The binder covers a surface of Vibrio RstB1 made mostly of beta strands and their adjoining loops. It is a 65-residue minibinder that pairs a strand of its own with one of the target's and lays its first helix across the neighboring side chains.

Target sequence: MSVITPEELKKAAGLPEHANFHGWLIHSPENDDFLLKYKEKGIVISKTWCGLPDQAIRFNRFVRALKVIELLELHNQAIIVAAFDLGRQIIVLAPNDFRERMSLPSSNPFRAHAILN

Starting binder sequence: SNLSKAAQMFLKTVRKLLDYQRENLHPKPGDKPDIVVRIPEEKFTEEELEEIRKEVKKGIDEVLQ

Predicted complex (target, then binder):
Amino acid sequence: MSVITPEELKKAAGLPEHANFHGWLIHSPENDDFLLKYKEKGIVISKTWCGLPDQAIRFNRFVRALKVIELLELHNQAIIVAAFDLGRQIIVLAPNDFRERMSLPSSNPFRAHAILN
Amino acid sequence: SNLSKAAQMFLKTVRKLLDYQRENLHPKPGDKPDIVVRIPEEKFTEEELEEIRKEVKKGIDEVLQ
């Protein structure tokens, strides 16, 4: 199964029509923060995380965020979440968590590989 | 201590790169910096890896203070 689209997530989550897709973010569930910036220099990788999703790096396509997870070796530490701007706040939705609320099968191997190492 | 030449050169390279990151890593209050070093584990013995991991962690901690 391909990655659920932002519009599908918006509708299934019941977000209002005026909610705009802000972008895909890289989220650390353990620390509840988001990737703000990163730098790879040879064998050393530095990352900076922030607690505010509106400050984080935005990706317009899921595959771009996935490539950064691969580059930074974050497969076991972070997930890709969809962010929606509602004007006064930004709501983030994890596709896997949302899939469960929609009662979708949890055995989708593609979605597991896209988040897991 | 009794590290091979290859392990010593690797640690020297790591220290130079960590110095670069320290000069270029300027987090604002509330930001949480993190540093990872890729260690080519196949090139070293387990005894060397233990010492390398200690030295790498020490260097990372010094940058993140």

In the starting design, the backbones of binder K32, D34, V36 and R38 form hydrogen bonds with those of target W49, K47, I45 and I43, respectively. The binder's helix presents F10, L17, Y20 and Q21 to a patch formed by target K39, K41, I43, V44 and S46. Every structure and outcome here comes from computational prediction, and no binding has been measured. Each variant carries one mutation and is compared with its parent, the best design up to that point.

Q: Where does the K32->R variant stand relative to the parent in predicted binding?

A: Far ahead. On the binder's strand, lysine already makes a salt bridge with target D33 and a backbone hydrogen bond with target W49. Arginine keeps both and also rests against target N31 and W49. Its broad, flat guanidinium group probably suits this site because it supplies a packing surface along with the positive charge. This variant becomes the parent.

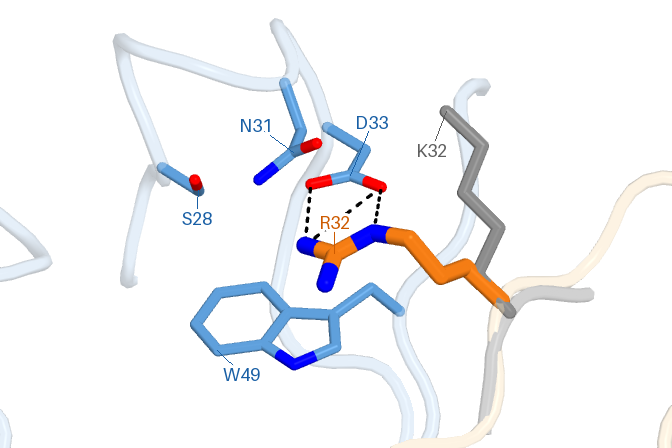
K32->R beside target N31, D33 and W49, with the old side chain in gray, the new one in orange and target residues in blue. Here and below, any dashes link polar atoms that lie close in one sampled model; the text follows the consensus of the predictions, so the two can differ.

Q: Would ordering R32->H be expected to give me a better binder than the parent?

A: No, a far worse one is predicted. Histidine preserves the backbone bond to target W49, but the salt bridge with target D33 becomes a hydrogen bond, and the packing against target N31 and W49 disappears. Histidine is shorter and mostly uncharged, which may make it a poor substitute.

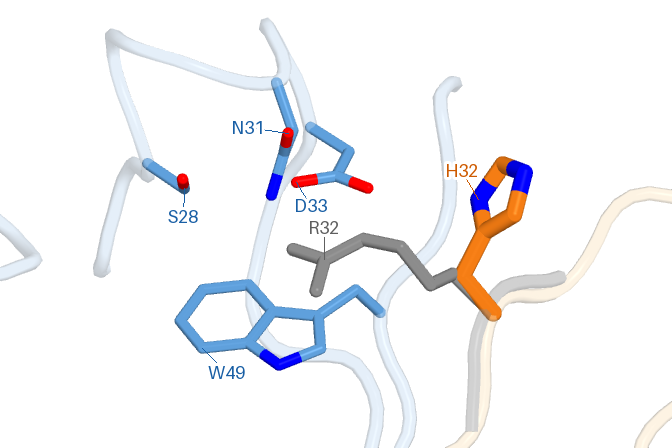
R32->H shown with target N31, D33 and W49.

Q: True or false: relative to the parent, R32->A is predicted to favor binding.

A: False; it is predicted to disfavor binding strongly. Alanine retains only the backbone bond to target W49, giving up arginine's packing and its salt bridge with target D33. Strand pairing alone appears unable to replace what that side chain contributes.

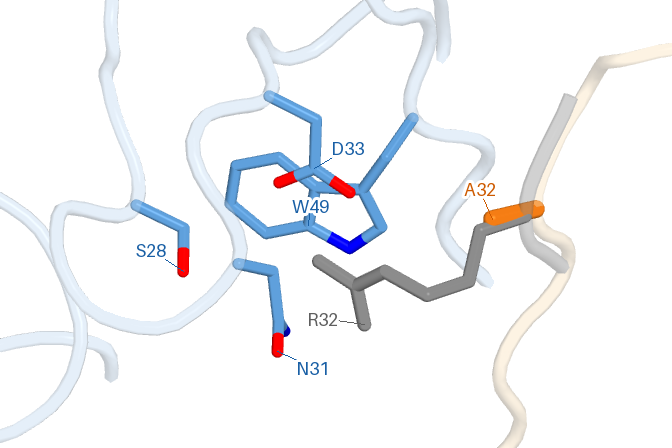
R32->A near target N31, D33 and W49.

Q: Does D34->A reduce predicted binding to the target?

A: No, predicted binding holds. The aspartate on the binder's strand lies against target K47 and forms a salt bridge with it, whereas alanine keeps just the backbone bond. Elsewhere, binder Q21 gains packing against target S46. The charge pair seems to add little, perhaps because water competes for both partners. The parent is kept.

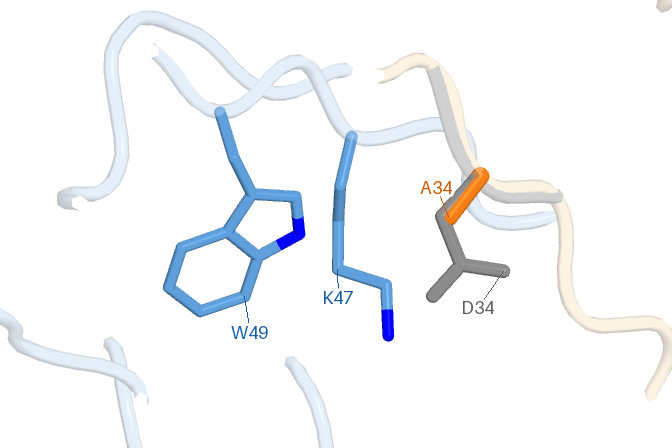
D34->A beside target K47 and W49.

Q: How does Q21->K compare with the parent in modelled binding?

A: The two are about level. From the binder's first helix, glutamine makes a hydrogen bond to target S46. Lysine does the same and also packs against that serine, while binder Y20 loses a hydrogen bond it makes to target K39 in the parent. These small changes may offset each other, and the mutation is not carried forward.

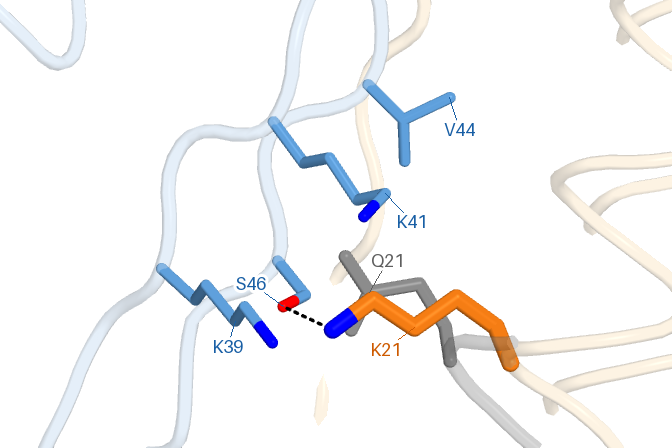
Q21->K shown with target K39, K41, V44 and S46.

Q: If I ordered R32->G, should I expect a better binder than I have now?

A: No, the prediction is far worse. The variant cannot be placed on the target reliably, so its contacts are unknown. Glycine removes the side chain that meets target N31, D33 and W49, and its flexibility may also loosen the binder's strand.

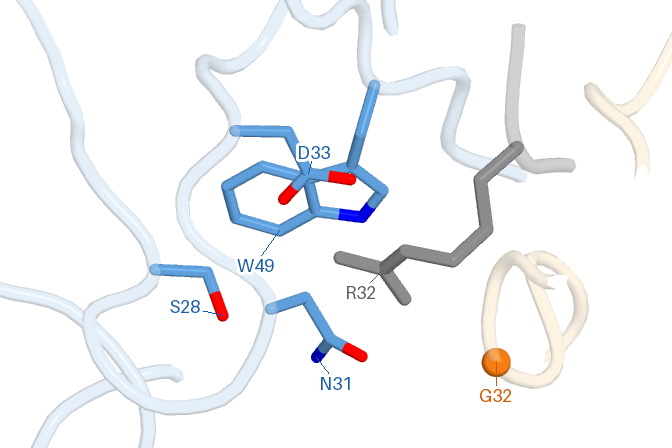
R32->G laid onto the parent's pose, with target N31, D33 and W49.

Q: True or false: R38->Y would favor computed binding relative to the parent.

A: False; computed binding is essentially unaffected. From a binder loop, arginine forms salt bridges with target E40 and E73, donates a hydrogen bond to the backbone of target L71, and leans on target I43 and I45. Tyrosine keeps only the backbone bond and packing with target I43, and binder L17 loses its own contact with that residue. The contacts do not explain why so much can go at so little cost. R38 stays in the parent.

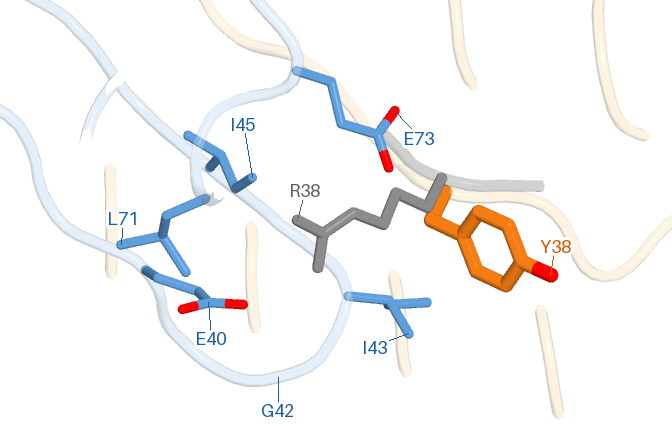
R38->Y among target E40, I43, I45, L71 and E73.

Q: Is D34->E predicted to reduce binding?

A: No, it is predicted to increase it. Glutamate keeps aspartate's backbone bond, packing and salt bridge with target K47, and adds a hydrogen bond to target W49. Since the charge is unchanged, the likely benefit is the extra methylene group, which lets the side chain reach the tryptophan. E34 joins R32 in the parent.

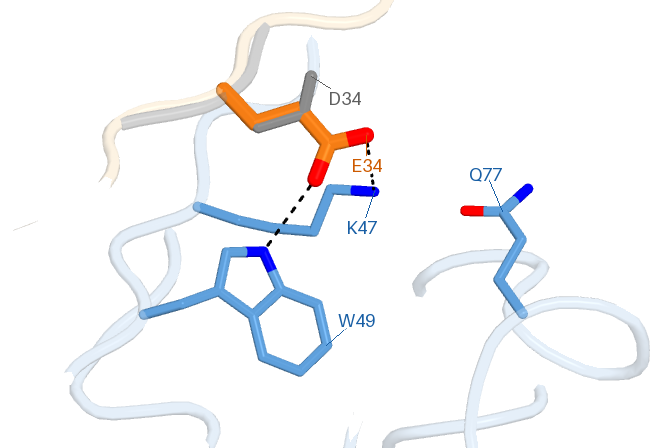
D34->E beside target K47, W49 and Q77.

Q: Where does R32->I fall relative to the parent in predicted binding?

A: Far behind. Isoleucine maintains the backbone bond to target W49 but loses the salt bridge with target D33 and the packing against target N31 and W49. Although it is hydrophobic and generally comfortable in strands, it apparently lacks the reach and charge that suit this site.

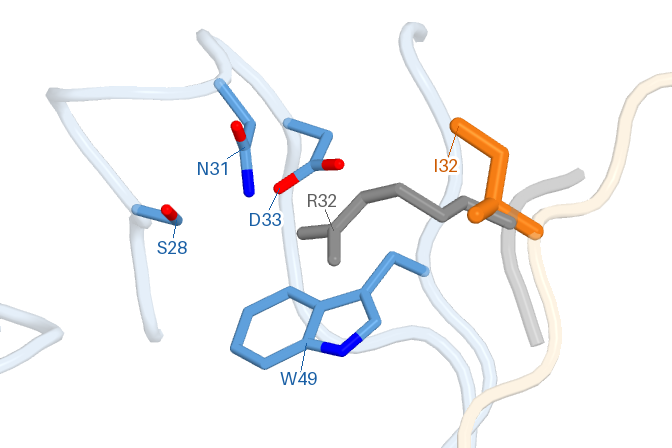
R32->I shown with target N31, D33 and W49.

Q: Would ordering V36->D give me a better binder, going by the prediction?

A: No, an equivalent one is predicted. Valine on the binder's strand engages target I45 through a backbone hydrogen bond. Aspartate preserves that bond and adds a salt bridge with target K47. As at binder position 34, pairing a charge with this lysine seems to be worth little. The parent keeps V36.

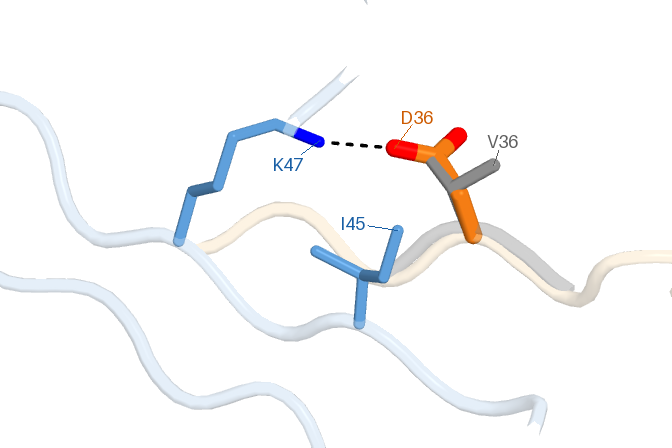
V36->D beside target I45 and K47.

Q: True or false: compared with the parent, V36->S is expected to favor binding.

A: False; expected binding is about the same. Serine makes the same backbone bond to target I45, and neighboring binder V37 picks up a contact with target I43. That a small polar residue can stand in for valine suggests that this position works mainly through its backbone. The parent is unchanged.

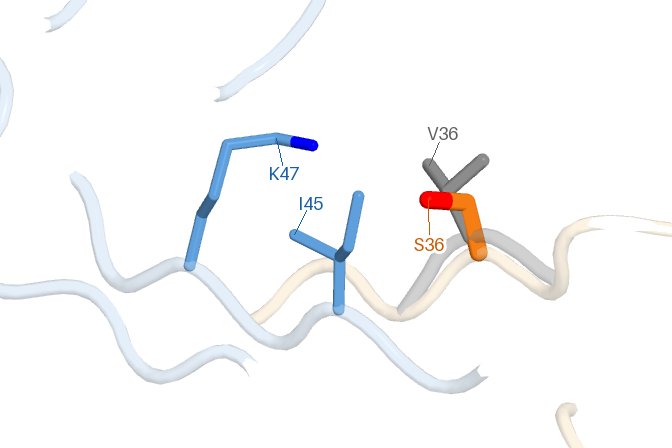
V36->S near target I45 and K47.

Q: Does Y20->Q reduce modelled binding?

A: No, modelled binding holds. Tyrosine on the binder's first helix lies against target K39 and makes a hydrogen bond to it. Glutamine gives up both interactions and only grazes target K41, while binder Q21 gains packing against target S46. The aromatic ring appears dispensable, but with nothing gained, Y20 stays.

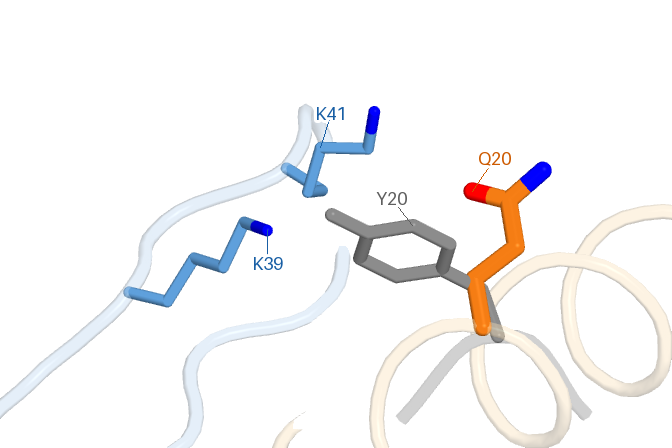
Y20->Q shown with target K39 and K41.

Q: Where does the R32->S variant stand against the parent in computed binding?

A: Far behind. Of arginine's interactions, only the backbone bond to target W49 survives. Serine is polar, but it is probably too short to engage target D33 or to cover the surface around target N31 and W49 as arginine does.

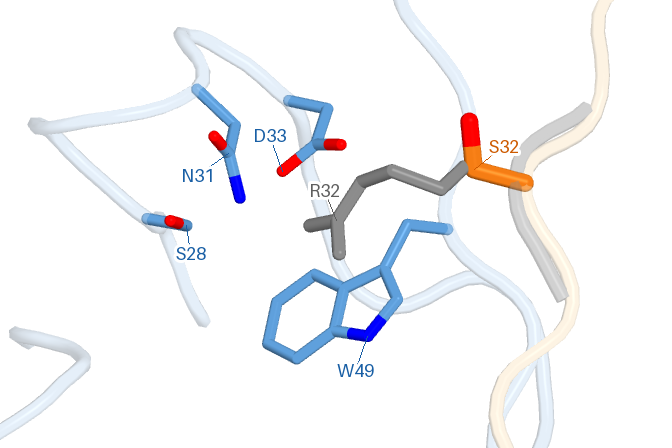
R32->S beside target N31, D33 and W49.

Q: Should I expect a better binder than the parent if I order Y20->E?

A: No, the prediction is for an equivalent binder. Glutamate trades tyrosine's hydrogen bond and packing with target K39 for a salt bridge with target K41, and binder Q21 again settles against target S46. An acid complements these lysines, yet it fares much like tyrosine and glutamine, suggesting a tolerant position. The mutation is not kept.

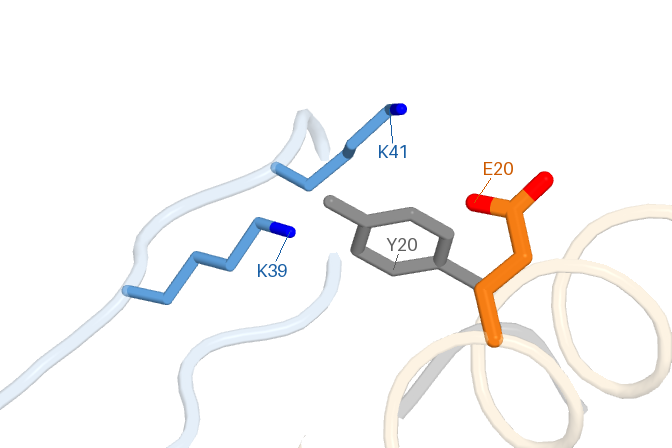
Y20->E near target K39 and K41.

Q: True or false: relative to the parent, E34->W would favor predicted binding.

A: False; it is predicted to disfavor binding heavily. Glutamate engages target K47 and W49, but the tryptophan variant yields no trustworthy bound arrangement to compare with it. Because alanine can replace aspartate here without penalty, lost charge is unlikely to be the whole cause. The bulky ring may interfere with pairing of the strands.

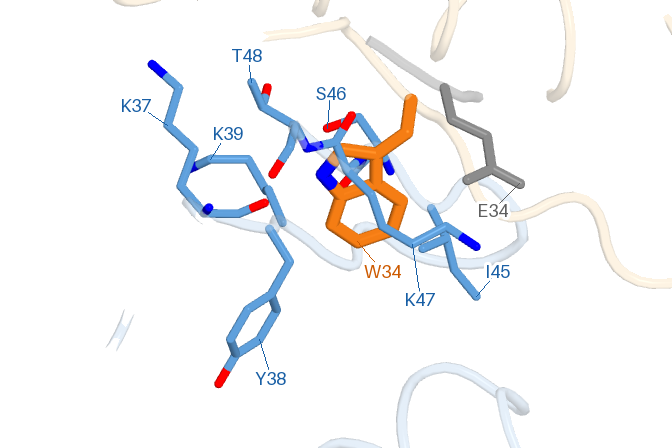
E34->W laid onto the parent's pose, with target K37, K39, I45, S46, K47 and T48.

Q: Does Q21->F reduce computed binding to the target?

A: No, it increases computed binding. In this parent, glutamine touches target V44 and makes a hydrogen bond to target S46. Phenylalanine gives up that bond but spreads across target K39, K41, V44 and S46. The valine and the hydrocarbon stems of the lysines plausibly offer a good seat for an aromatic ring. The gain comes even though binder Y20 loses its hydrogen bond to target K39 and binder R38 its packing against target I43. F21 is carried forward with R32 and E34.

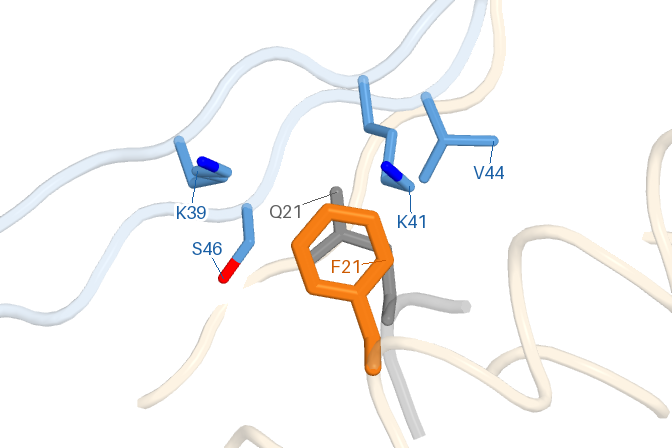
Q21->F among target K39, K41, V44 and S46.

Q: How does V36->I stand relative to the parent in predicted binding?

A: About level. Isoleucine keeps the backbone bond to target I45, and its extra carbon finds no new contact. Together with the aspartate and serine variants, this suggests that the target is fairly indifferent to the side chain here. V36 remains.

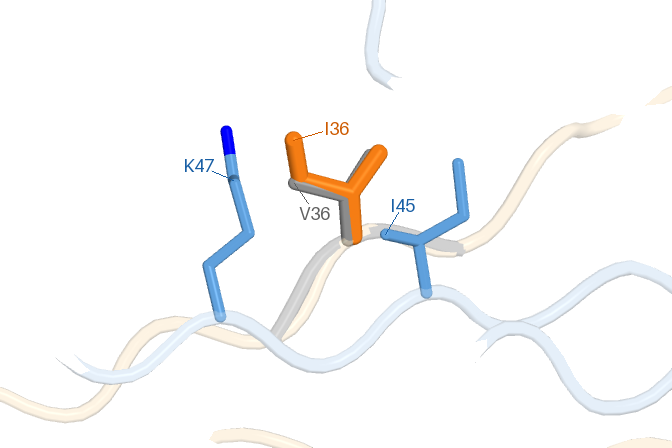
V36->I shown with target I45 and K47.

Q: With F21 now in the parent, would ordering R32->S be expected to give me a better binder?

A: No, a worse one is predicted. Serine keeps the backbone bond to target W49 and this time also rests against that residue, but it lacks the salt bridge with target D33 and the contact with target N31. The penalty is smaller than in the previous parent. The retained packing or support from binder F21 may cushion the loss, though this comparison cannot separate them.

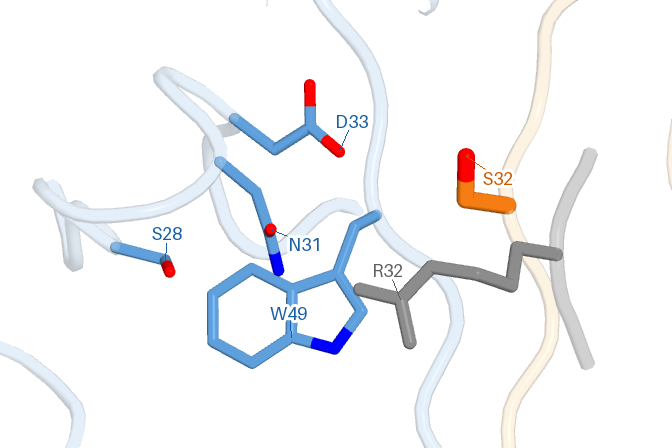
R32->S in the F21 parent, near target N31, D33 and W49.

Q: True or false: E34->Q is predicted to favor binding relative to the parent.

A: False; predicted binding is largely unaffected. Glutamine loses the salt bridge with target K47 but keeps the backbone bond and packing there, as well as the hydrogen bond to target W49. This supports the inference that length and a polar tip matter more than charge at this position. The parent retains E34.

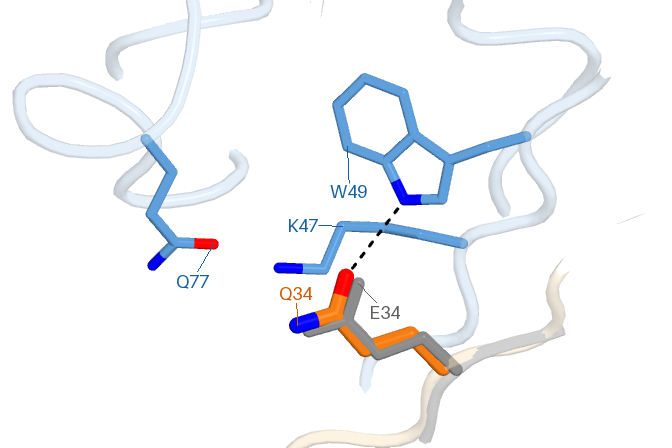
E34->Q beside target K47, W49 and Q77.

The best design in the series combines K32->R, D34->E and Q21->F. Its predicted binding is far better than that of the starting design, and its interface is modelled with confidence.

Final binder sequence: SNLSKAAQMFLKTVRKLLDYFRENLHPKPGDRPEIVVRIPEEKFTEEELEEIRKEVKKGIDEVLQ

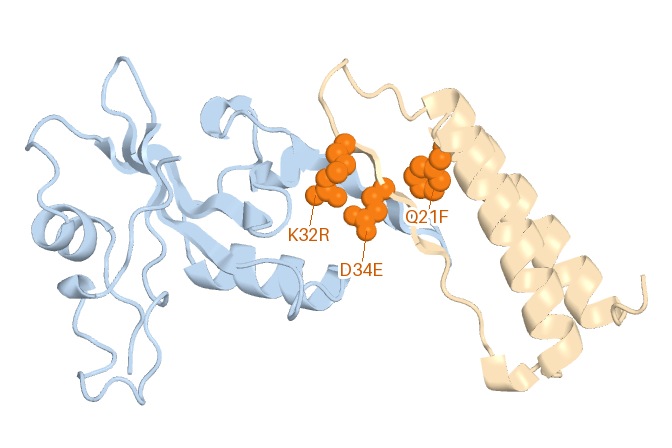
The whole final complex, with the target in pale blue, the binder in pale orange and binder F21, R32 and E34 as orange spheres.

Against this target, the predictions favor a binder that pairs its backbone with the stretch from target I43 to W49 and supports that pairing with suitable side chains at positions 32, 34 and 21. The strongest preference is for arginine at binder position 32, where it combines a salt bridge to target D33 with packing against target N31 and W49. At position 34, they favor a polar side chain long enough to make a hydrogen bond to target W49, with glutamate and glutamine serving about equally. At position 21, they favor phenylalanine lying across target K39, K41, V44 and S46.

Binder positions 20, 36 and 38 tolerate the replacements tried, although tyrosine is the only one tested at 38, and new salt bridges to target K41 or K47 bring no predicted gain. What the predictions advise against is tryptophan at binder position 34 and giving up arginine at position 32, whether for a small residue, isoleucine, histidine or even the similarly charged lysine.